A tryptophan on a β-strand, with a second tryptophan and a phenylalanine nearby, gives this binding site its character. The target is the toxin component of a toxin-antitoxin system, and the binder is a 70-residue miniprotein. All structures and outcomes here are computed predictions, not measurements.

Target sequence: MTYRVDLAFRVEESLANLPGKGQQEIFETIAAALVRPDSWPPPGGRHGAFYWGPRSWVAFAAYLDGIEVYDMGWAG

Starting binder: SVEASKRFTRRYIRLLKSNGFTNEDILKGADVYQEYLDKINELLESPDYTEEKEDELLQEMLERMKEAVA

Predicted structure:
């Protein structure tokens, strides 16, 4: 089963303004979240969730078939 | 709902940023931030929820975050 990833417009804009290393690290953080569905919040609820990377974080909401990333930060 | 969850989470990050926390600071305080996010999510599902209780948790988080990133 392949999970989908939706990026909110704000996240797409933020990624476009990052250097290639930042883009790569954000996508690695997203990929790490996708292989840990046991850590996702309940779908459709009021639960906020973060996935933390070494120099990045993503805020996401869960659906039955994937996640939507609606905020992010890169510290590099 | 998903829209409400996104609005609350964006508000909390905006609060940290307005208090001078950078993305690096948020990462340094990630354990503290996650602890309070869990407490607030539990509060939001509780029949005892009040805006005042949420604000108390957020202020406590700010103080703990300041210590964690100092």
């Amino acid at each position: 089963m392949t999970y989908r990833v939706d990026l909110a417009f704000r996240v797409e804009e933020s990624l476009a303004n990052l250097p290639g290393k930042g883009q790569q690290e954000i996508f690695e953080t997203i990929a790490a979240a996708l292989v840990r569905p046991d850590s996702w919040p309940p779908p459709g609820g009021r639960h906020g969730a973060f996935y933390w990377g070494p120099r990045s974080w993503v805020a996401f909401a869960a659906y039955l078939d994937g996640i939507e990333v609606y905020d992010m930060g890169w510290a590099g | 709902s998903v829209e409400a969850s996104k609005r609350f989470t964006r508000r909390y990050i905006r609060l940290l940023k307005s208090n001078g926390f950078t993305n690096e600071d948020i990462l340094k305080g990630a354990d503290v931030y996650q602890e309070y996010l869990d407490k607030i999510n539990e509060l939001l599902e509780s029949p005892d929820y009040t805006e005042e209780k949420e604000d108390e948790l957020l202020q406590e988080m700010l103080e703990r975050m300041k210590e964690a990133v100092a």

The binder's first helix runs past the target's Gly44–Gly48 loop, Phe50 and Tyr70. Its second helix covers the target's two tryptophans, Trp52 and Trp57.

## Trial 1: Position 1

Predicted binding holds about steady with p.Ser1Phe. The binder's terminal serine only grazes target Gly44, Gly45 and Arg46. Phenylalanine rests against Arg46, but brings no evident benefit and is not kept.

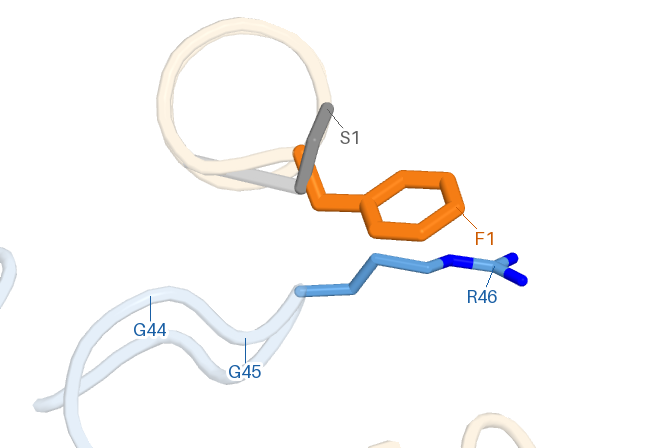
The p.Ser1Phe substitution, with the old side chain gray, the new one orange and target Gly44, Gly45 and Arg46 blue. Only one of the repeated predictions is pictured each time, with dashes for its possible hydrogen bonds; only those that persist from model to model count as bonds in the text.

## Trial 2: Position 27

The substitution p.Leu27Ser likely disfavors complex formation. Leucine, in the second helix, lies against target Arg55, Ser56 and Trp57. The variant cannot be placed reliably on the target, but a small polar serine probably leaves that surface poorly covered.

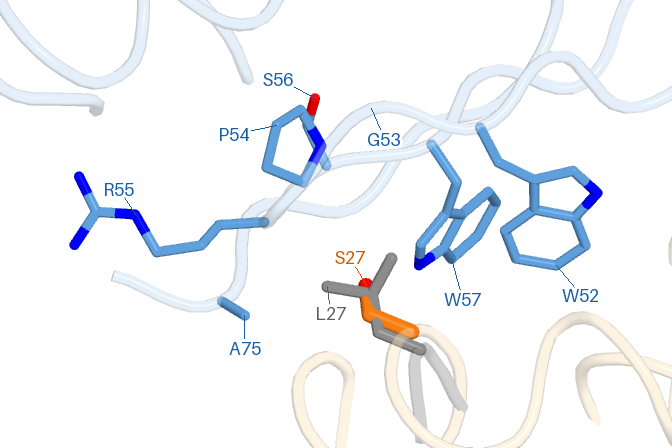
The p.Leu27Ser substitution beside target Arg55, Ser56 and Trp57.

## Trial 3: Positions 10, 26 and 27

Following p.Arg10Met/p.Ile26Val/p.Leu27Phe, the complex is predicted to be far less stable. Binder Arg10 lies near the like-charged target Arg10, but also hydrogen-bonds to the target's Tyr70 backbone. Binder Ile26 touches both tryptophans, and Leu27 shares Trp57. Without a dependable model of the variant, the loss cannot be assigned to one substitution.

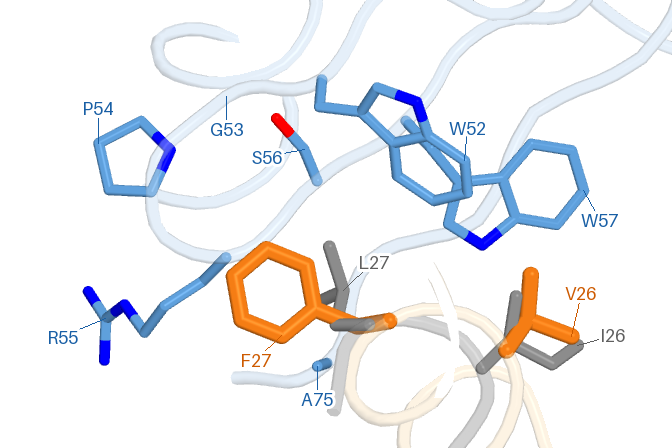
The p.Ile26Val/p.Leu27Phe substitutions near target Trp52 and Trp57.

## Trial 4: Position 30

Relative to the best design so far, p.Ala30Ile weakens the predicted association. This second-helix alanine sits against target Trp52. Isoleucine branches close to the backbone and may crowd the ring, although its placement is uncertain.

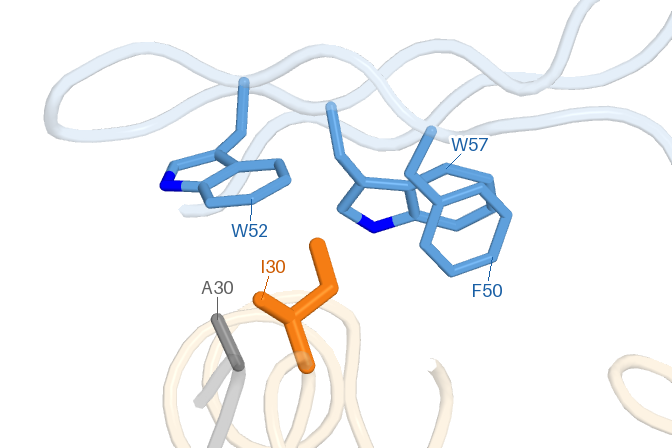
The p.Ala30Ile substitution with target Phe50, Trp52 and Trp57.

## Trial 5: Positions 13, 26 and 41

Predicted binding worsens sharply with p.Ile13Gln/p.Ile26Tyr/p.Asn41Thr. The two isoleucines together cover target Phe50, Trp52 and Trp57, while binder Asn41 hydrogen-bonds to the target's Gly48 backbone. No reliable complex emerges; added polarity, excess bulk or a lost hydrogen bond could each contribute.

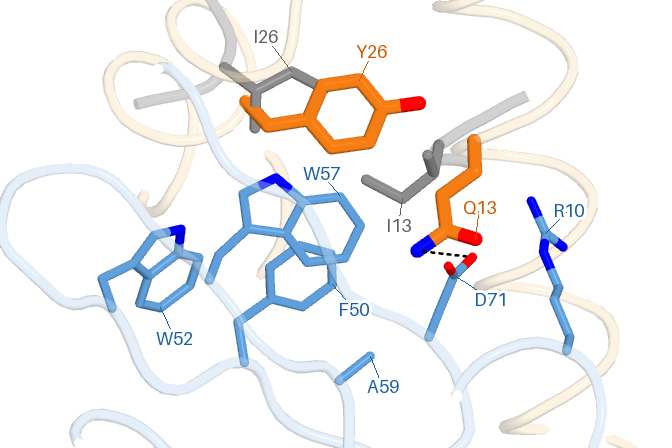
The p.Ile13Gln/p.Ile26Tyr substitutions among target Phe50, Trp52 and Trp57.

## Trial 6: Position 1

The substitution p.Ser1Leu likely leaves complex formation essentially unaffected. Like serine, leucine merely brushes target Gly44, Gly45 and Arg46, so its hydrophobic surface apparently goes unused. Serine stays.

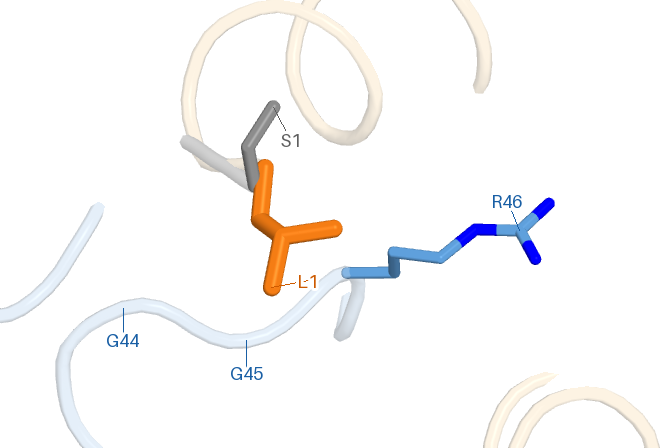
The p.Ser1Leu substitution near target Gly44, Gly45 and Arg46.

## Trial 7: Positions 23 and 35

Following p.Asn23Arg/p.Glu35Asp, the modelled complex is much less stable. In the second helix, Asn23 touches target Gly73 and hydrogen-bonds to the Trp74 backbone, whereas binder Glu35 makes no lasting contact. That makes position 23 the likelier cause, though the new contacts cannot be established.

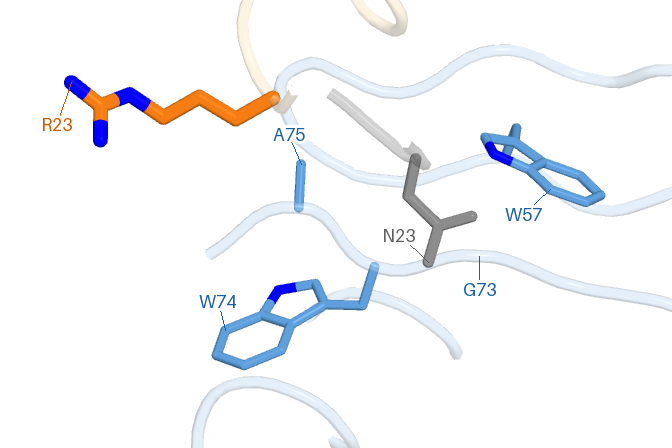
The p.Asn23Arg substitution, overlaid on the earlier design's pose, near target Gly73 and Trp74.

## Trial 8: Position 27

Compared with the best design so far, p.Leu27Tyr weakens the computed association. No trustworthy arrangement replaces leucine's packing against target Arg55, Ser56 and Trp57. Since serine also fares worse, the position seems to prefer a medium-sized aliphatic side chain.

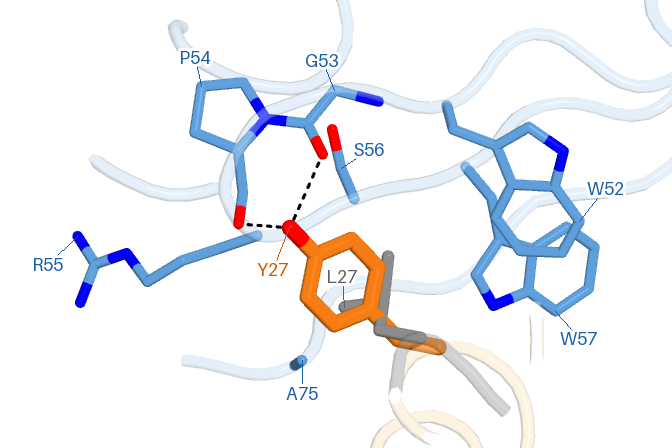
The p.Leu27Tyr substitution beside target Arg55, Ser56 and Trp57.

## Trial 9: Positions 2 and 5

Predicted binding is little changed by p.Val2Pro/p.Ser5Ala. At the start of the first helix, proline preserves valine's contacts with target Gly44 and Tyr63. Binder Ser5 hydrogen-bonds to the backbone of target Arg46, His47 and Gly48; alanine has no hydroxyl, but its packing and a main-chain hydrogen bond to Arg46 may compensate. Neither substitution is kept.

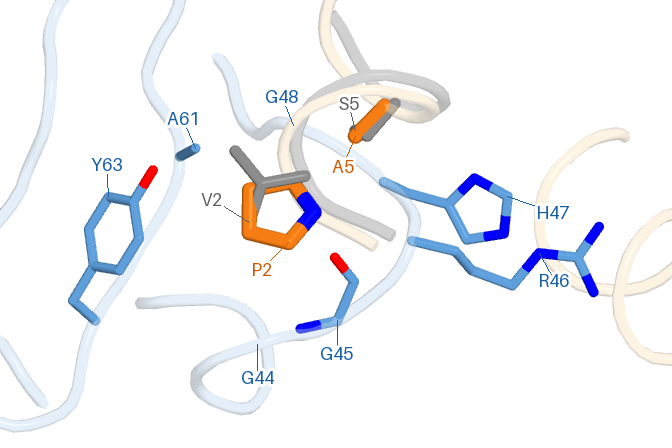
The p.Val2Pro/p.Ser5Ala substitutions with target Gly44, Arg46, His47 and Tyr63.

## Trial 10: Positions 5, 23 and 41

The combination p.Ser5Ala/p.Asn23Thr/p.Asn41Asp likely disfavors complex formation. Each original residue hydrogen-bonds to the target backbone, and the variant's position is uncertain. Because Ala5 is tolerated in the previous trial, suspicion falls on replacing the asparagines that reach target Trp74 and Gly48.

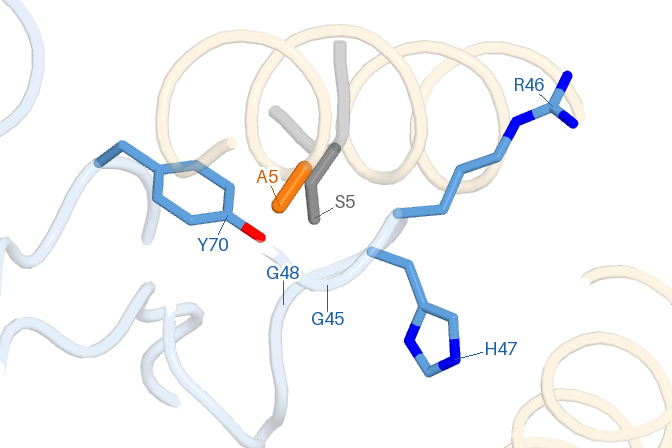
The p.Ser5Ala substitution beside target Arg46, His47 and Gly48.

## Trial 11: Positions 2 and 23

After p.Val2Tyr/p.Asn23Lys, the complex is expected to be far less stable, and it has no well-defined arrangement. Tyrosine may be too large for valine's place against target Gly44 and Tyr63. A positive charge at binder position 23, near target Gly73, again accompanies a large loss, though it is not tested alone.

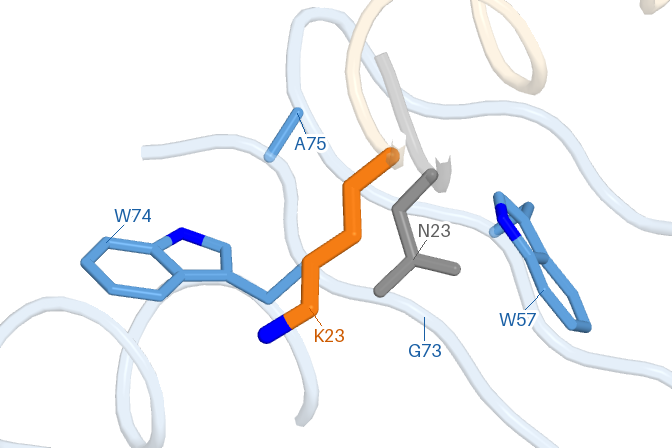
The p.Asn23Lys substitution, overlaid on the earlier design's pose, near target Gly73 and Trp74.

## Trial 12: Position 30

Relative to the best design so far, still the starting sequence, p.Ala30Arg strengthens the predicted association. Arginine maintains contact with target Trp52 and adds a hydrogen bond to the Gly53 backbone; elsewhere, binder Arg10 settles against target Tyr70. Unlike isoleucine, arginine is unbranched near the backbone, which plausibly lets it lie along the ring. It is carried forward.

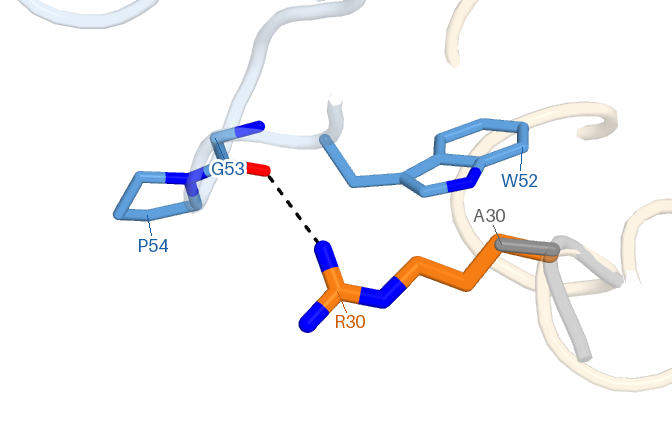
The p.Ala30Arg substitution with target Trp52, Gly53 and Pro54.

## Trial 13: Position 4

With p.Ala4Leu, predicted binding stays about level. This first-helix alanine scarcely reaches target Arg46, and leucine finds no consistent partner. Alanine remains.

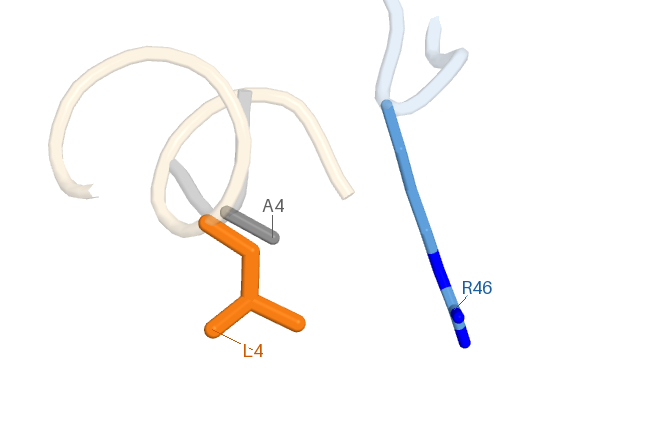
The p.Ala4Leu substitution near target Arg46.

## Trial 14: Positions 26 and 27

The pair p.Ile26Leu/p.Leu27Phe likely disfavors complex formation strongly. The original residues cover the target's tryptophans, Arg55 and Ser56, while the variant cannot be positioned with confidence. A ring at position 27 may fit poorly, as tyrosine suggests, but the reshaped residue 26 could also matter.

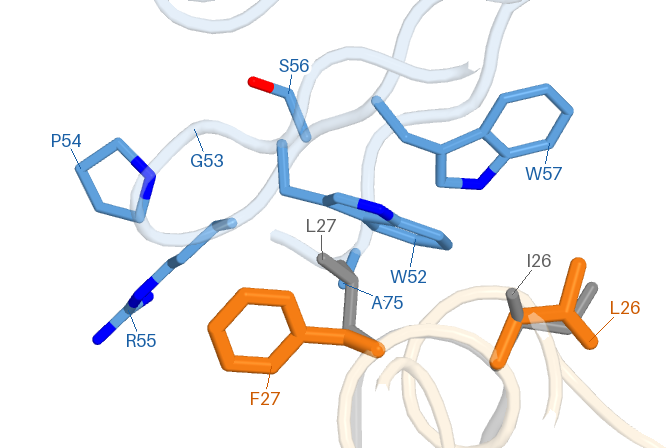
The p.Ile26Leu/p.Leu27Phe substitutions beside target Trp52, Arg55 and Trp57.

## Trial 15: Positions 33 and 34

Following p.Tyr33Phe/p.Gln34Glu, the complex is predicted to be far more stable. In the second helix, phenylalanine preserves tyrosine's packing against target Phe50 and Trp52. Glutamate retains glutamine's hydrogen bond to Trp52, rests against that ring and adds a salt bridge to target Arg46. Binder Ser5 and Phe8 meanwhile shift their packing from Arg46 to target His47. The new charge pair is a plausible explanation, but neither substitution is isolated. Both are carried forward.

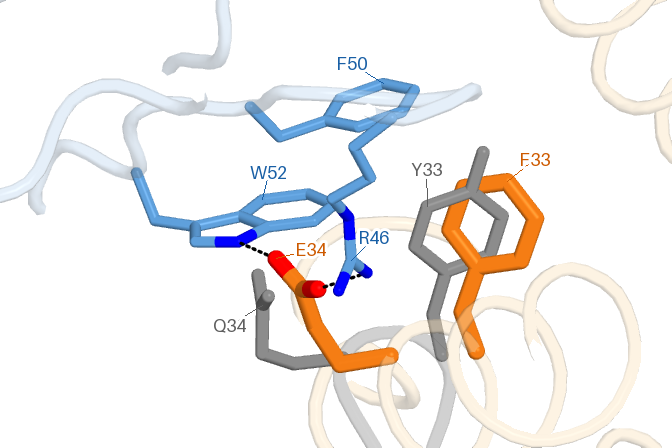
The p.Tyr33Phe/p.Gln34Glu substitutions with target Arg46, Phe50 and Trp52.

## Trial 16: Positions 8 and 9

Against the best design so far, p.Phe8His/p.Thr9Ser hardly alters the computed association. In the first helix, histidine takes over phenylalanine's contact with target His47. Serine loses threonine's packing against target Gly48 and Phe50, yet keeps the hydrogen bonds to Gly48 and Tyr70, suggesting that the hydroxyl matters more than the methyl group. Neither is adopted.

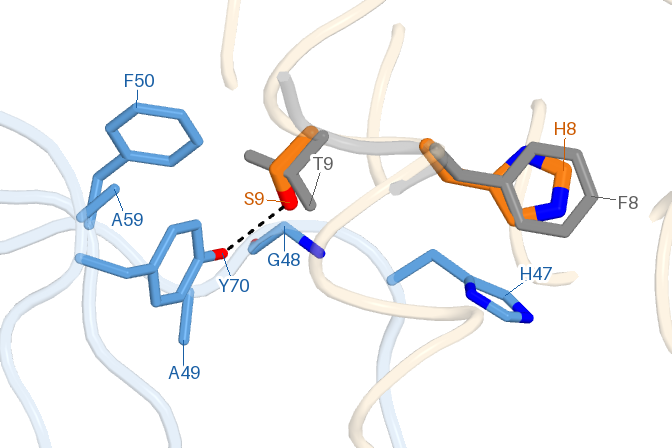
The p.Phe8His/p.Thr9Ser substitutions near target His47, Gly48, Phe50 and Tyr70.

## Trial 17: Positions 23, 27 and 41

Predicted binding worsens greatly with p.Asn23His/p.Leu27Val/p.Asn41Gln. Histidine touches target Trp74 as well as Gly73, and glutamine retains the hydrogen bond to the target's His47 backbone. Valine, however, exchanges leucine's contacts with target Trp52 and Arg55 for Ser56, and binder Ser5 and Thr9 lose hydrogen bonds to target His47 and Tyr70. With other contacts gained, these changes only partly explain so large a loss.

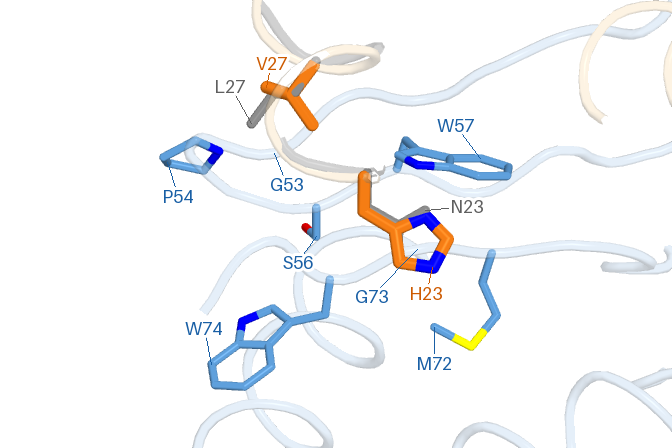
The p.Asn23His/p.Leu27Val substitutions beside target Ser56, Gly73 and Trp74.

## Trial 18: Positions 8, 23 and 27

The combination p.Phe8Arg/p.Asn23Glu/p.Leu27Ile likely favors complex formation. Arginine maintains the contact with target His47. Where asparagine touches only target Gly73, glutamate also reaches Trp74 and Ala75 and hydrogen-bonds to Trp57, whose ring NH suits a carboxylate. Isoleucine keeps target Trp52 and Arg55 covered while adding Ser56 and Trp57. These gains apparently outweigh losses elsewhere, such as binder Val2 leaving target Tyr63. The substitutions are kept together, their separate contributions unknown.

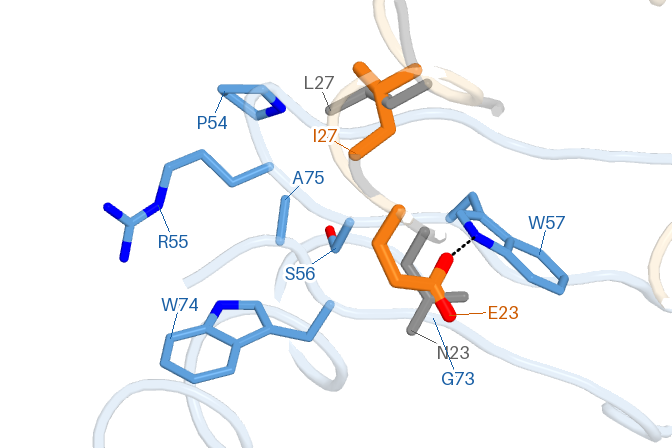
The p.Asn23Glu/p.Leu27Ile substitutions with target Arg55, Trp57, Gly73 and Trp74.

## What the target prefers

The best design overall comes from trial 18 and carries p.Phe8Arg/p.Asn23Glu/p.Leu27Ile/p.Ala30Arg/p.Tyr33Phe/p.Gln34Glu. It is predicted to bind far better than the start, with a confidently modelled interface.

Final binder: SVEASKRRTRRYIRLLKSNGFTEEDIIKGRDVFEEYLDKINELLESPDYTEEKEDELLQEMLERMKEAVA

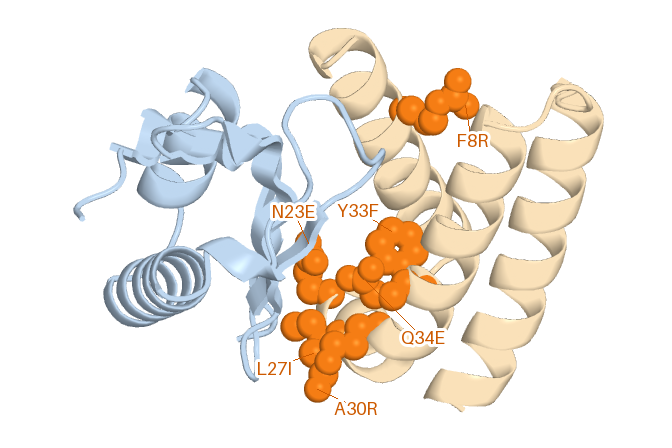
The whole final complex, with the target pale blue, the binder pale orange and side chains that differ from the start as orange spheres.

The predictions favor a hydrophobic cover for target Phe50, Trp52 and Trp57, supplied by binder Ile13, Ile26, Phe33, Leu37 and leucine or isoleucine at position 27. At position 30, arginine suits Trp52 better than alanine or isoleucine does.

Around this core they favor complementary polar groups. Binder Glu34 and Asp38 pair with target Arg46, binder Lys6 with target Glu68, and binder Glu23 with target Trp57, although the evidence for both new glutamates comes from combined substitutions. A small hydroxyl side chain at binder position 9 reaches target Gly48 and Tyr70, and binder Asn41 holds the target's His47 backbone.

Binder positions 1, 4 and 8 appear tolerant. The predictions argue most directly against serine or tyrosine at 27 and isoleucine at 30. Less certainly, they discourage phenylalanine or valine at 27, replacement of Ile26 and a positive charge at 23.